The target was a peroxidase from a Planctomycetota bacterium, possibly a single domain of it: MARDAELAEQVKEDFRTSKLEAQHKALCEWAEKLTLTPAECRREDIEGLKQAGWTEEQVVSAAQIIGYFNHLNRLADGLGIDLEPEMRDR

The starting design was a minibinder of 87 residues: GRLRMTLEFELPPKDIVATVEIDGGESTAERLLAAMIAVLLAALDKADGLRLTVTERRNPDGSLTHTLDIEDDDGDLLARVRMTIRR

In silico complex, binder last:
Amino acid sequence: MARDAELAEQVKEDFRTSKLEAQHKALCEWAEKLTLTPAECRREDIEGLKQAGWTEEQVVSAAQIIGYFNHLNRLADGLGIDLEPEMRDR
Amino acid sequence: GRLRMTLEFELPPKDIVATVEIDGGESTAERLLAAMIAVLLAALDKADGLRLTVTERRNPDGSLTHTLDIEDDDGDLLARVRMTIRR
């Protein structure tokens, strides 16, 4: 265990290669799909999340959080902005 | 002048079930996806019901800050994301 505030190291690990529980991996895969290929999202995706153990309320909340970050993505792309501070030495 | 965006987020000291790696060569979209996943897991692992509040503030220096607060039903903060765009 490196440090007690090791959230940054945990976040650095790709969710596809980590030892996530199936329920959490399903959410991450859906978040990626809704981010990269939203036109391919289907109702069956929601059923898959529910079968993995997420409630409808949780799915709606997740969609709102994902949408907020995708709002940020669109701002960055549309305005020609790169995110500055944490991935580069500033 | 080119516009700039900064992102700050707080994940209160609660367990993160998942870890996300940000590649050193990743684009802005990949960096935001990694942050999104961290926030999703921190918040949804702690509560079924979430309250999301987005606020906007124009700062005295002319920059614009949007803040997302994610709270549980009791009003305890589970995550906060603060995005600022400036010249």
């Amino acid at each position: 265990m490196a440090r007690d505030a090791e959230l940054a190291e945990q976040v650095k690990e790709d969710f596809r290669t980590s030892k996530l529980e199936a329920q959490h991996k399903a959410l991450c895969e859906w978040a990626e799909k809704l981010t990269l290929t939203p036109a391919e999202c289907r109702r069956e995706d929601i059923e898959g999340l529910k079968q993995a153990g997420w409630t409808e309320e949780q799915v709606v909340s997740a969609a709102q959080i994902i949408g907020y970050f995708n709002h940020l993505n669109r701002l960055a792309d549309g305005l020609g902005i790169d995110l500055e501070p944490e991935m580069r030495d500033r | 002048g080119r516009l700039r965006m900064t992102l700050e987020f707080e994940l209160p000291p609660k367990d993160i079930v998942a870890t996300v790696e940000i590649d050193g060569g990743e684009s802005t979209a990949e960096r935001l996806l990694a942050a999104m996943i961290a926030v999703l897991l921190a918040a949804l692992d702690k509560a079924d019901g979430l309250r999301l509040t987005v606020t906007e503030r124009r700062n005295p220096d002319g920059s614009l800050t949007h803040t997302l607060d994610i709270e549980d039903d009791d009003g305890d903060l589970l995550a906060r994301v603060r995005m600022t765009i400036r010249r």

The site was mostly helical. The binder's helix lay against a largely hydrophobic target surface that included Phe15, Cys28, Ala62, Ile65, Ile66 and Phe69, while its strands reached the target's Gln64, Tyr68 and Leu72. All structures and binding outcomes described here were predicted by computation, and none was measured.

## Step 1: Phe9

The first mutation put tyrosine in place of Phe9, a binder strand residue with no stable target contact. Predicted binding was stronger, and this variant became the working design. Tyr9 made no stable contact either, but the pose shifted: binder Met5 gained the target's Ile81 and left Leu83 and Glu84. These contacts did not clearly explain the gain.

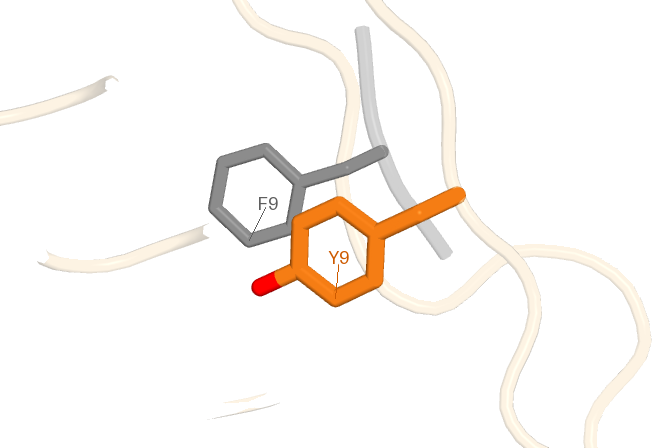
Tyrosine (orange) in place of Phe9 (gray), with no target residue (blue in other close-ups) near enough to draw. Each close-up shows one of several predicted models, with close polar atoms joined by dashes; the description keeps to bonds found in a majority of the models.

## Step 2: Leu40

Glutamine was tried in place of Leu40, which packed from the binder's helix against the target's Ala62, Ile65 and Ile66. The variant ranked far worse and was dropped. The model could not place it reliably, probably because a polar amide is costly to bury among side chains that offer it no hydrogen bonds.

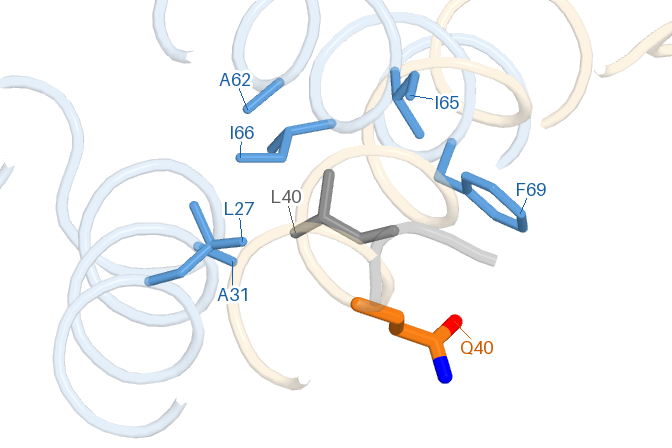
Glutamine in place of Leu40, laid onto the earlier pose beside target Ala62, Ile65 and Ile66.

## Step 3: Thr28 and Thr55

The binder received alanine in place of Thr28, in the helix, and aspartate in place of Thr55, in a strand. Neither threonine touched the target consistently. The predicted effect was neutral, and the pair was not kept. Ala28 met the target's Asn73, apparently to little net benefit.

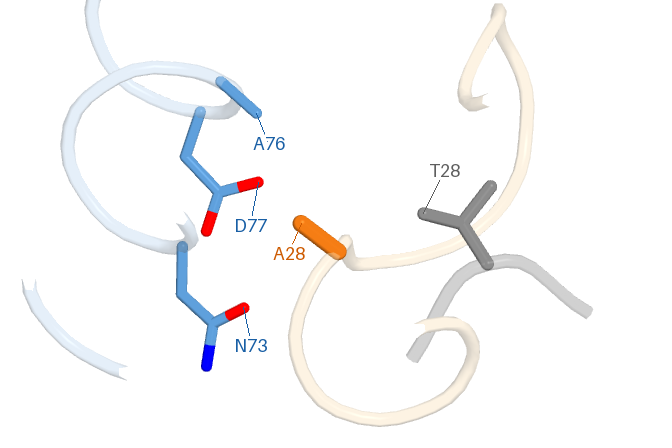
Alanine in place of Thr28 near target Asn73, Ala76 and Asp77, with the old binder laid onto the new pose.

## Step 4: Leu32, Leu33 and Leu44

The binder's helix took aspartate in place of Leu32, phenylalanine in place of Leu33 and tyrosine in place of Leu44. On the target, the first leucine touched Asn73, the second grazed Glu32 and Thr35, and the third rested on Trp54, Gln58 and Ala62. The combination was expected to hurt and was discarded.

In a shifted pose, Asp32 kept the target's Asn73, and Phe33 reached its Phe15, Ala31 and Glu32. Tyr44 hydrogen-bonded to the backbone of target Gln58 but lost Ala62. Bulkier rings or the new charge may have disturbed the fit.

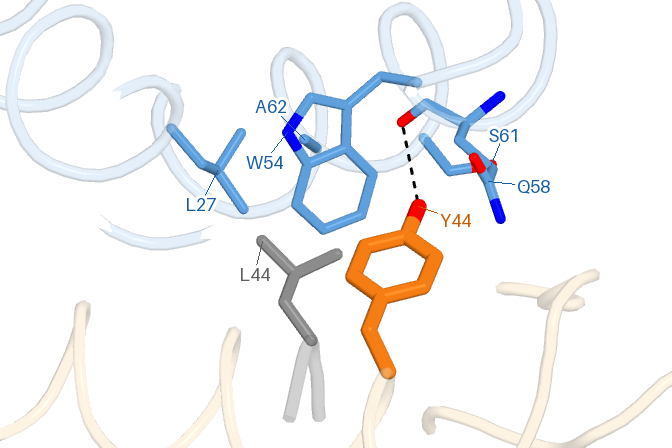
Tyrosine in place of Leu44, beside target Trp54, Gln58 and Ala62.

## Step 5: Asp23

Glutamate went in place of Asp23, in a binder loop that brushed the target's Ile81 and Asp82. Predicted binding was essentially unchanged, so aspartate stayed. Glu23 kept the charge and found no lasting partner, as might be expected at the interface's edge.

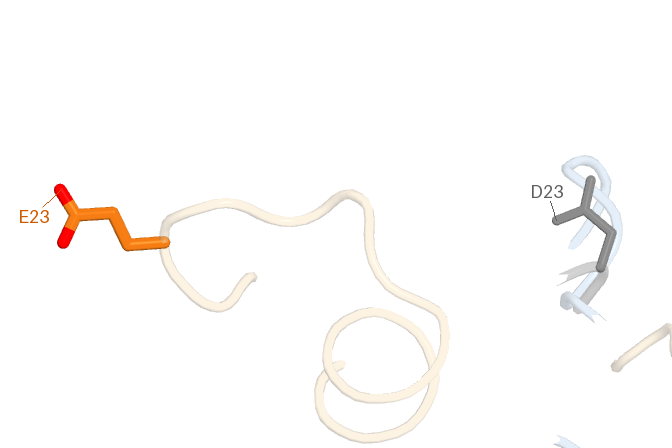
Glutamate in place of Asp23, with the old binder laid onto the new pose and no target residue near enough to draw.

## Step 6: Arg2, Leu68 and Met83

This step put tryptophan in place of Arg2, aspartate in place of Leu68 and leucine in place of Met83. The binder's arginine skimmed target Asp82 and Met87, while its strand residues Leu68 and Met83 lay against target Tyr68 and Leu72, respectively. By the model, the variant was far less likely to bind, and it was set aside. No reliable pose emerged. Burying aspartate against the target's tyrosine ring was a plausible cause, though it was not tested alone.

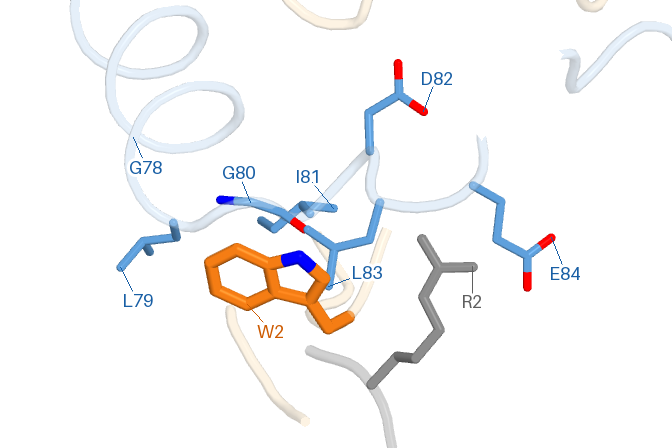
Tryptophan in place of Arg2, laid onto the earlier pose near target Ile81, Asp82 and Leu83.

## Step 7: Ile37, Leu52 and Leu68

Next came alanine in place of Ile37, isoleucine in place of Leu52 and phenylalanine in place of Leu68. The original binder residues touched the target's Cys28, Gln64 and Tyr68, respectively. Predicted binding was weaker, and the working design stood.

Ala37 only grazed target Cys28, Ile52 kept its partner, and Phe68 added target Ile65. Binder Asp73 also came close to the target's Glu57. Repulsion between these acids or altered strand packing may have outweighed the added contact.

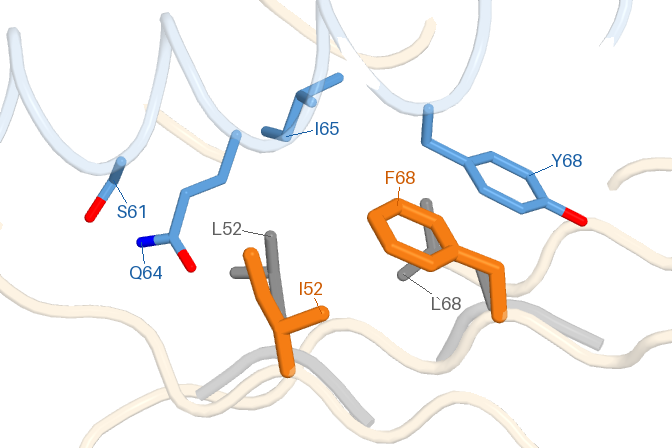
Phenylalanine in place of Leu68 and isoleucine in place of Leu52, with target Gln64, Ile65 and Tyr68.

## Step 8: Leu44, Leu52 and Val81

The binder was given methionine in place of Leu44, threonine in place of Leu52 and phenylalanine in place of Val81. On the target, the first had contacted Trp54, Gln58 and Ala62, the second Gln64, and the third Tyr68 and Phe69. The predicted effect was negative, so none was retained.

Met44 added target Leu27, Thr52 hydrogen-bonded to target Gln64, and Phe81 traded target Tyr68 for Leu72. The pose also moved, suggesting that these contacts came at the expense of the overall fit.

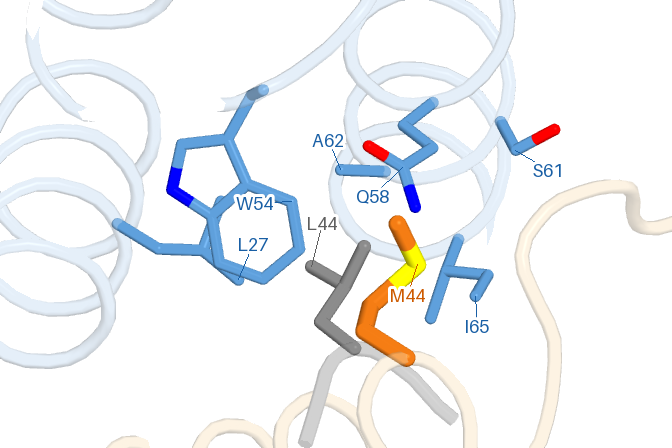
Methionine in place of Leu44, among target Leu27, Trp54, Gln58 and Ala62.

## Step 9: Met36, Val39 and Leu44

The binder's helix received lysine in place of Met36, asparagine in place of Val39 and glutamate in place of Leu44. Met36 and Val39 shared the target's Phe69, with Met36 also on its Ile66, while Leu44 sat against target Trp54, Gln58 and Ala62. Predicted binding was much weaker, and the set was rejected. The model found no dependable arrangement, probably because charged and polar groups now faced a largely hydrophobic surface.

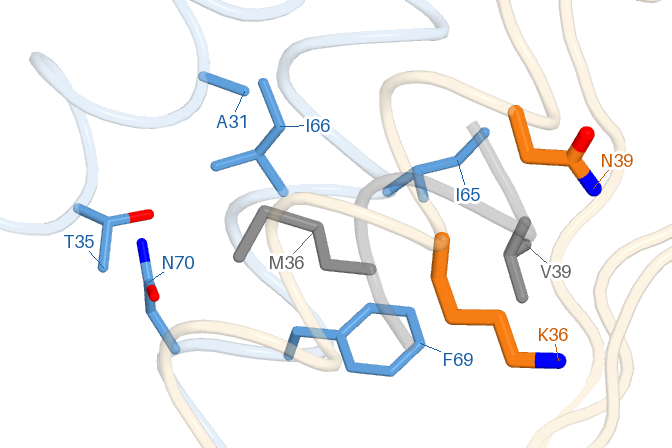
Lysine in place of Met36 and asparagine in place of Val39, laid onto the earlier pose near target Ile66 and Phe69.

## Step 10: Lys14, Leu32 and Ala34

This step combined leucine in place of Lys14, in a binder loop, with phenylalanine in place of Leu32 and proline in place of Ala34, in the helix. Only Leu32 had a stable partner, the target's Asn73. The variant ranked better and became the working design.

Leu14 reached the target's Asp4 and Leu7, Phe32 lay against its Leu72, and Pro34 brushed its Val11. Broader hydrophobic contact may have outweighed a lost hydrogen bond between binder Asp45 and target His24. No mutation could be credited alone, and proline, which usually strains a helix, may merely have been tolerated.

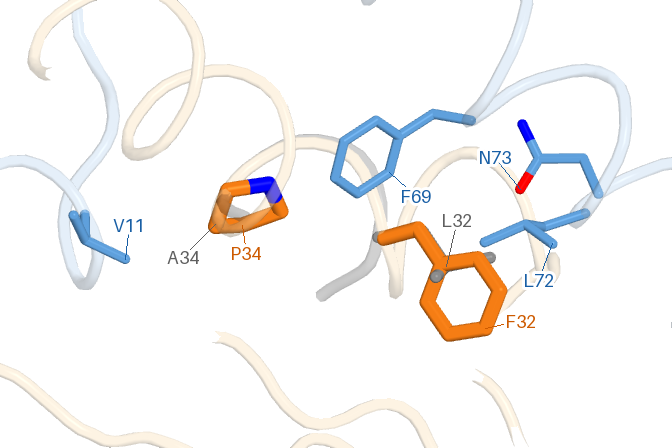
Phenylalanine in place of Leu32 and proline in place of Ala34 near target Val11, Phe69 and Leu72, with the old binder laid onto the new pose.

## Step 11: Ala38 and Leu52

Asparagine in place of Ala38 was paired with alanine in place of Leu52. These binder positions had touched target Val11 and Gln64, respectively. The model judged the variant less likely to bind, and it was dropped.

Asn38 kept its partner and hydrogen-bonded to the backbone of target Ala8. Ala52 lost stable contact, however, and nearby binder residues Asp48 and Leu50 released the target's Gln58 and Ser61. Loosening this stretch may have cost more than the new bond returned.

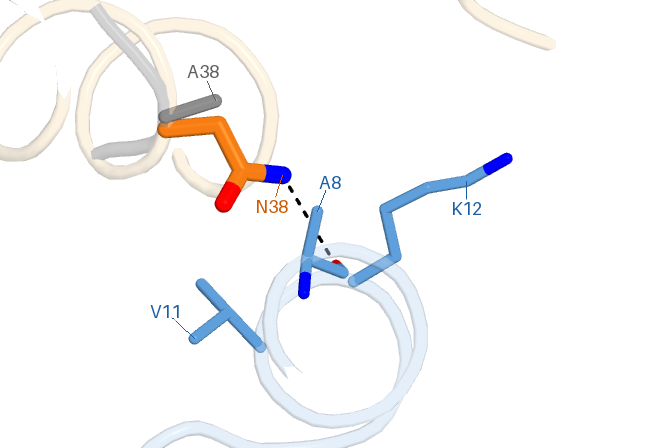
Asparagine in place of Ala38, with target Ala8, Val11 and Lys12.

## Step 12: Ala29, Ile37 and Leu40

The binder's helix took valine in place of Ala29, alanine in place of Ile37 and valine in place of Leu40. On the target, the first had grazed Thr35, Leu36 and Asn73, the second touched Phe15 and Cys28, and the third Ala62, Ile65 and Ile66. The variant ranked about level and was not adopted.

Val29 settled against target Asn73, Ala37 kept both partners, and Val40 exchanged target Ile66 for Leu27. Unlike glutamine, valine kept position 40 hydrophobic, which probably explained the tolerance, although opposing effects could have cancelled.

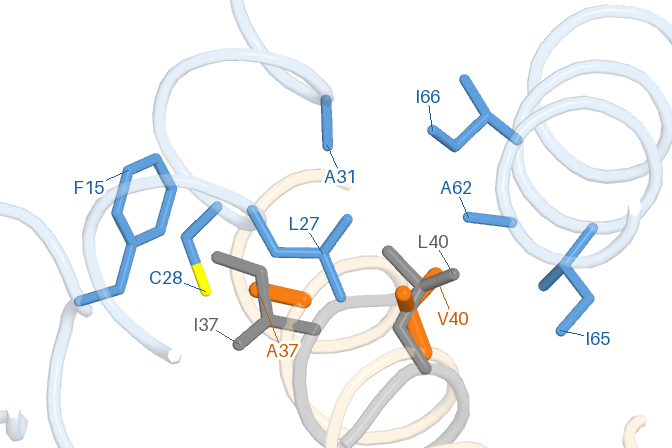
Valine in place of Leu40 and alanine in place of Ile37, with target Phe15, Leu27, Cys28 and Ile65.

## Step 13: Ala29 and His66

Arginine went in place of Ala29, and glutamate in place of His66 on a binder strand. The alanine lightly touched target Thr35, Leu36 and Asn73, and the histidine just reached target Tyr68 and His71. The pair was expected to help, and both mutations entered the working design.

Glu66 packed against and hydrogen-bonded to the target's Tyr68 and His71, both suitable donors for a carboxylate. Arg29 only brushed target Leu36, but nearby binder Arg31 gained a salt bridge to target Asp77. Either region could have supplied the gain.

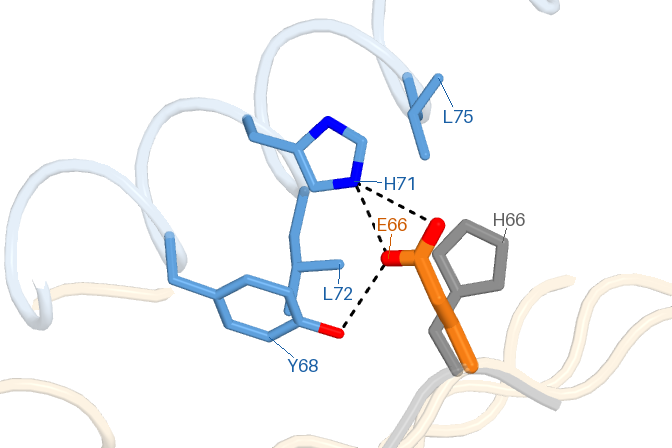
Glutamate in place of His66, beside target Tyr68 and His71.

## Step 14: Thr28

Glutamine was tested in place of Thr28, which rested on the target's Asn73. Predicted binding hardly moved, and threonine remained. Gln28 kept the same partner, suggesting that the longer polar side chain added little.

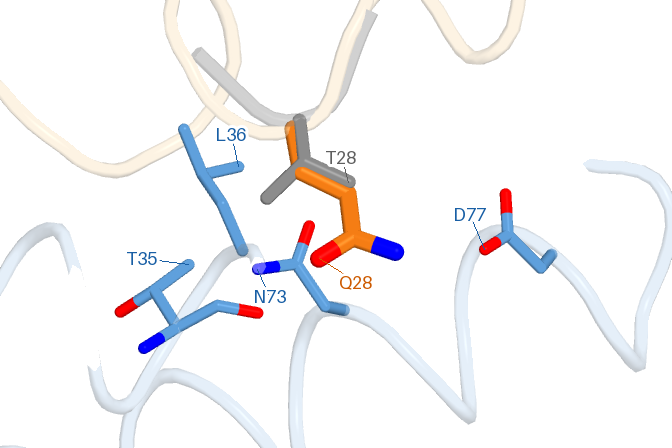
Glutamine in place of Thr28, near target Asn73 and Asp77.

## Step 15: Leu14 and Arg31

The binder received valine in place of Leu14 and lysine in place of Arg31. The leucine now lay against target Leu7, Ala8 and Val11. The arginine hydrogen-bonded to the target's Asn73, touched its Ala76 and paired with its Asp77. This variant ranked worse and was discarded.

Val14 touched only target Met1, and Lys31 had no lasting contact. Valine may have been too short, and lysine, despite its charge, lacks arginine's broad hydrogen-bonding group. The two effects were not separated.

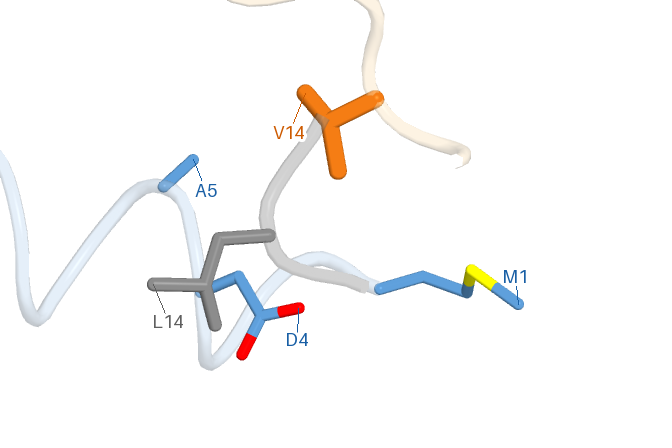
Valine in place of Leu14 near target Met1, Asp4 and Ala5, with the old binder laid onto the new pose.

## Step 16: Asp23

Leucine was put in place of Asp23, the binder loop residue now grazing target Leu83. The predicted effect was negligible, and the mutation was not kept. Leu23 made the same faint contact, again suggesting a peripheral position.

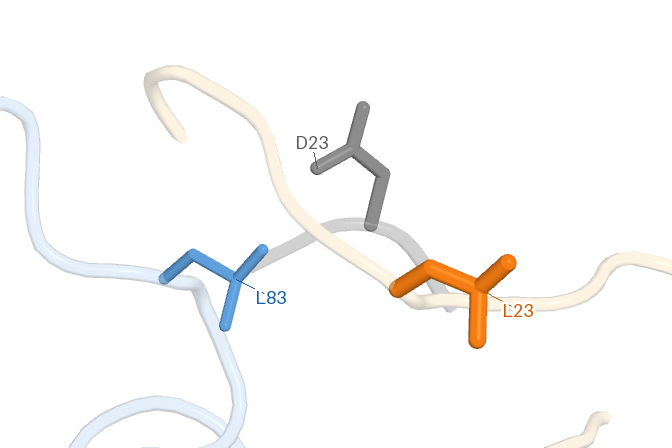
Leucine in place of Asp23, beside target Leu83.

## The resulting design

The best design was that of step 13: GRLRMTLEYELPPLDIVATVEIDGGESTRERFLPAMIAVLLAALDKADGLRLTVTERRNPDGSLTETLDIEDDDGDLLARVRMTIRR

It carried Tyr9, Leu14, Arg29, Phe32, Pro34 and Glu66, and ranked far better than the start, with a confidently predicted interface.

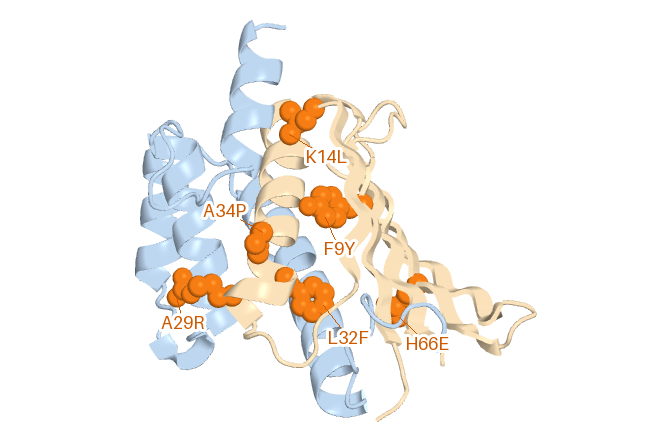
The final complex, with the target pale blue, the binder pale orange and side chains that differ from the start as orange spheres.

The predictions favored a hydrophobic face on the binder's helix. Phe32, Met36 and Val39 gathered around target Phe69, Leu40 covered target Ala62, Ile65 and Ile66, and Leu44 met target Trp54. On the strands, Leu52 and Leu68 lay against target Gln64 and Tyr68. Every variant replacing binder Leu44, Leu52 or Leu68 ranked worse, though always with other mutations present.

Around this core, the favored designs had leucine at 14 for the target's Leu7 and Val11, arginine at 31 for its Asn73 and Asp77, and glutamate at 66 for its Tyr68 and His71, all inferred from combined mutations. Tyrosine was preferred to phenylalanine at binder position 9 for no evident reason, while changes at 23 and 28 mattered little. Above all, the predictions favored keeping polar or charged side chains out of the core, most clearly at binder position 40 and probably also at 36, 39, 44 and 68.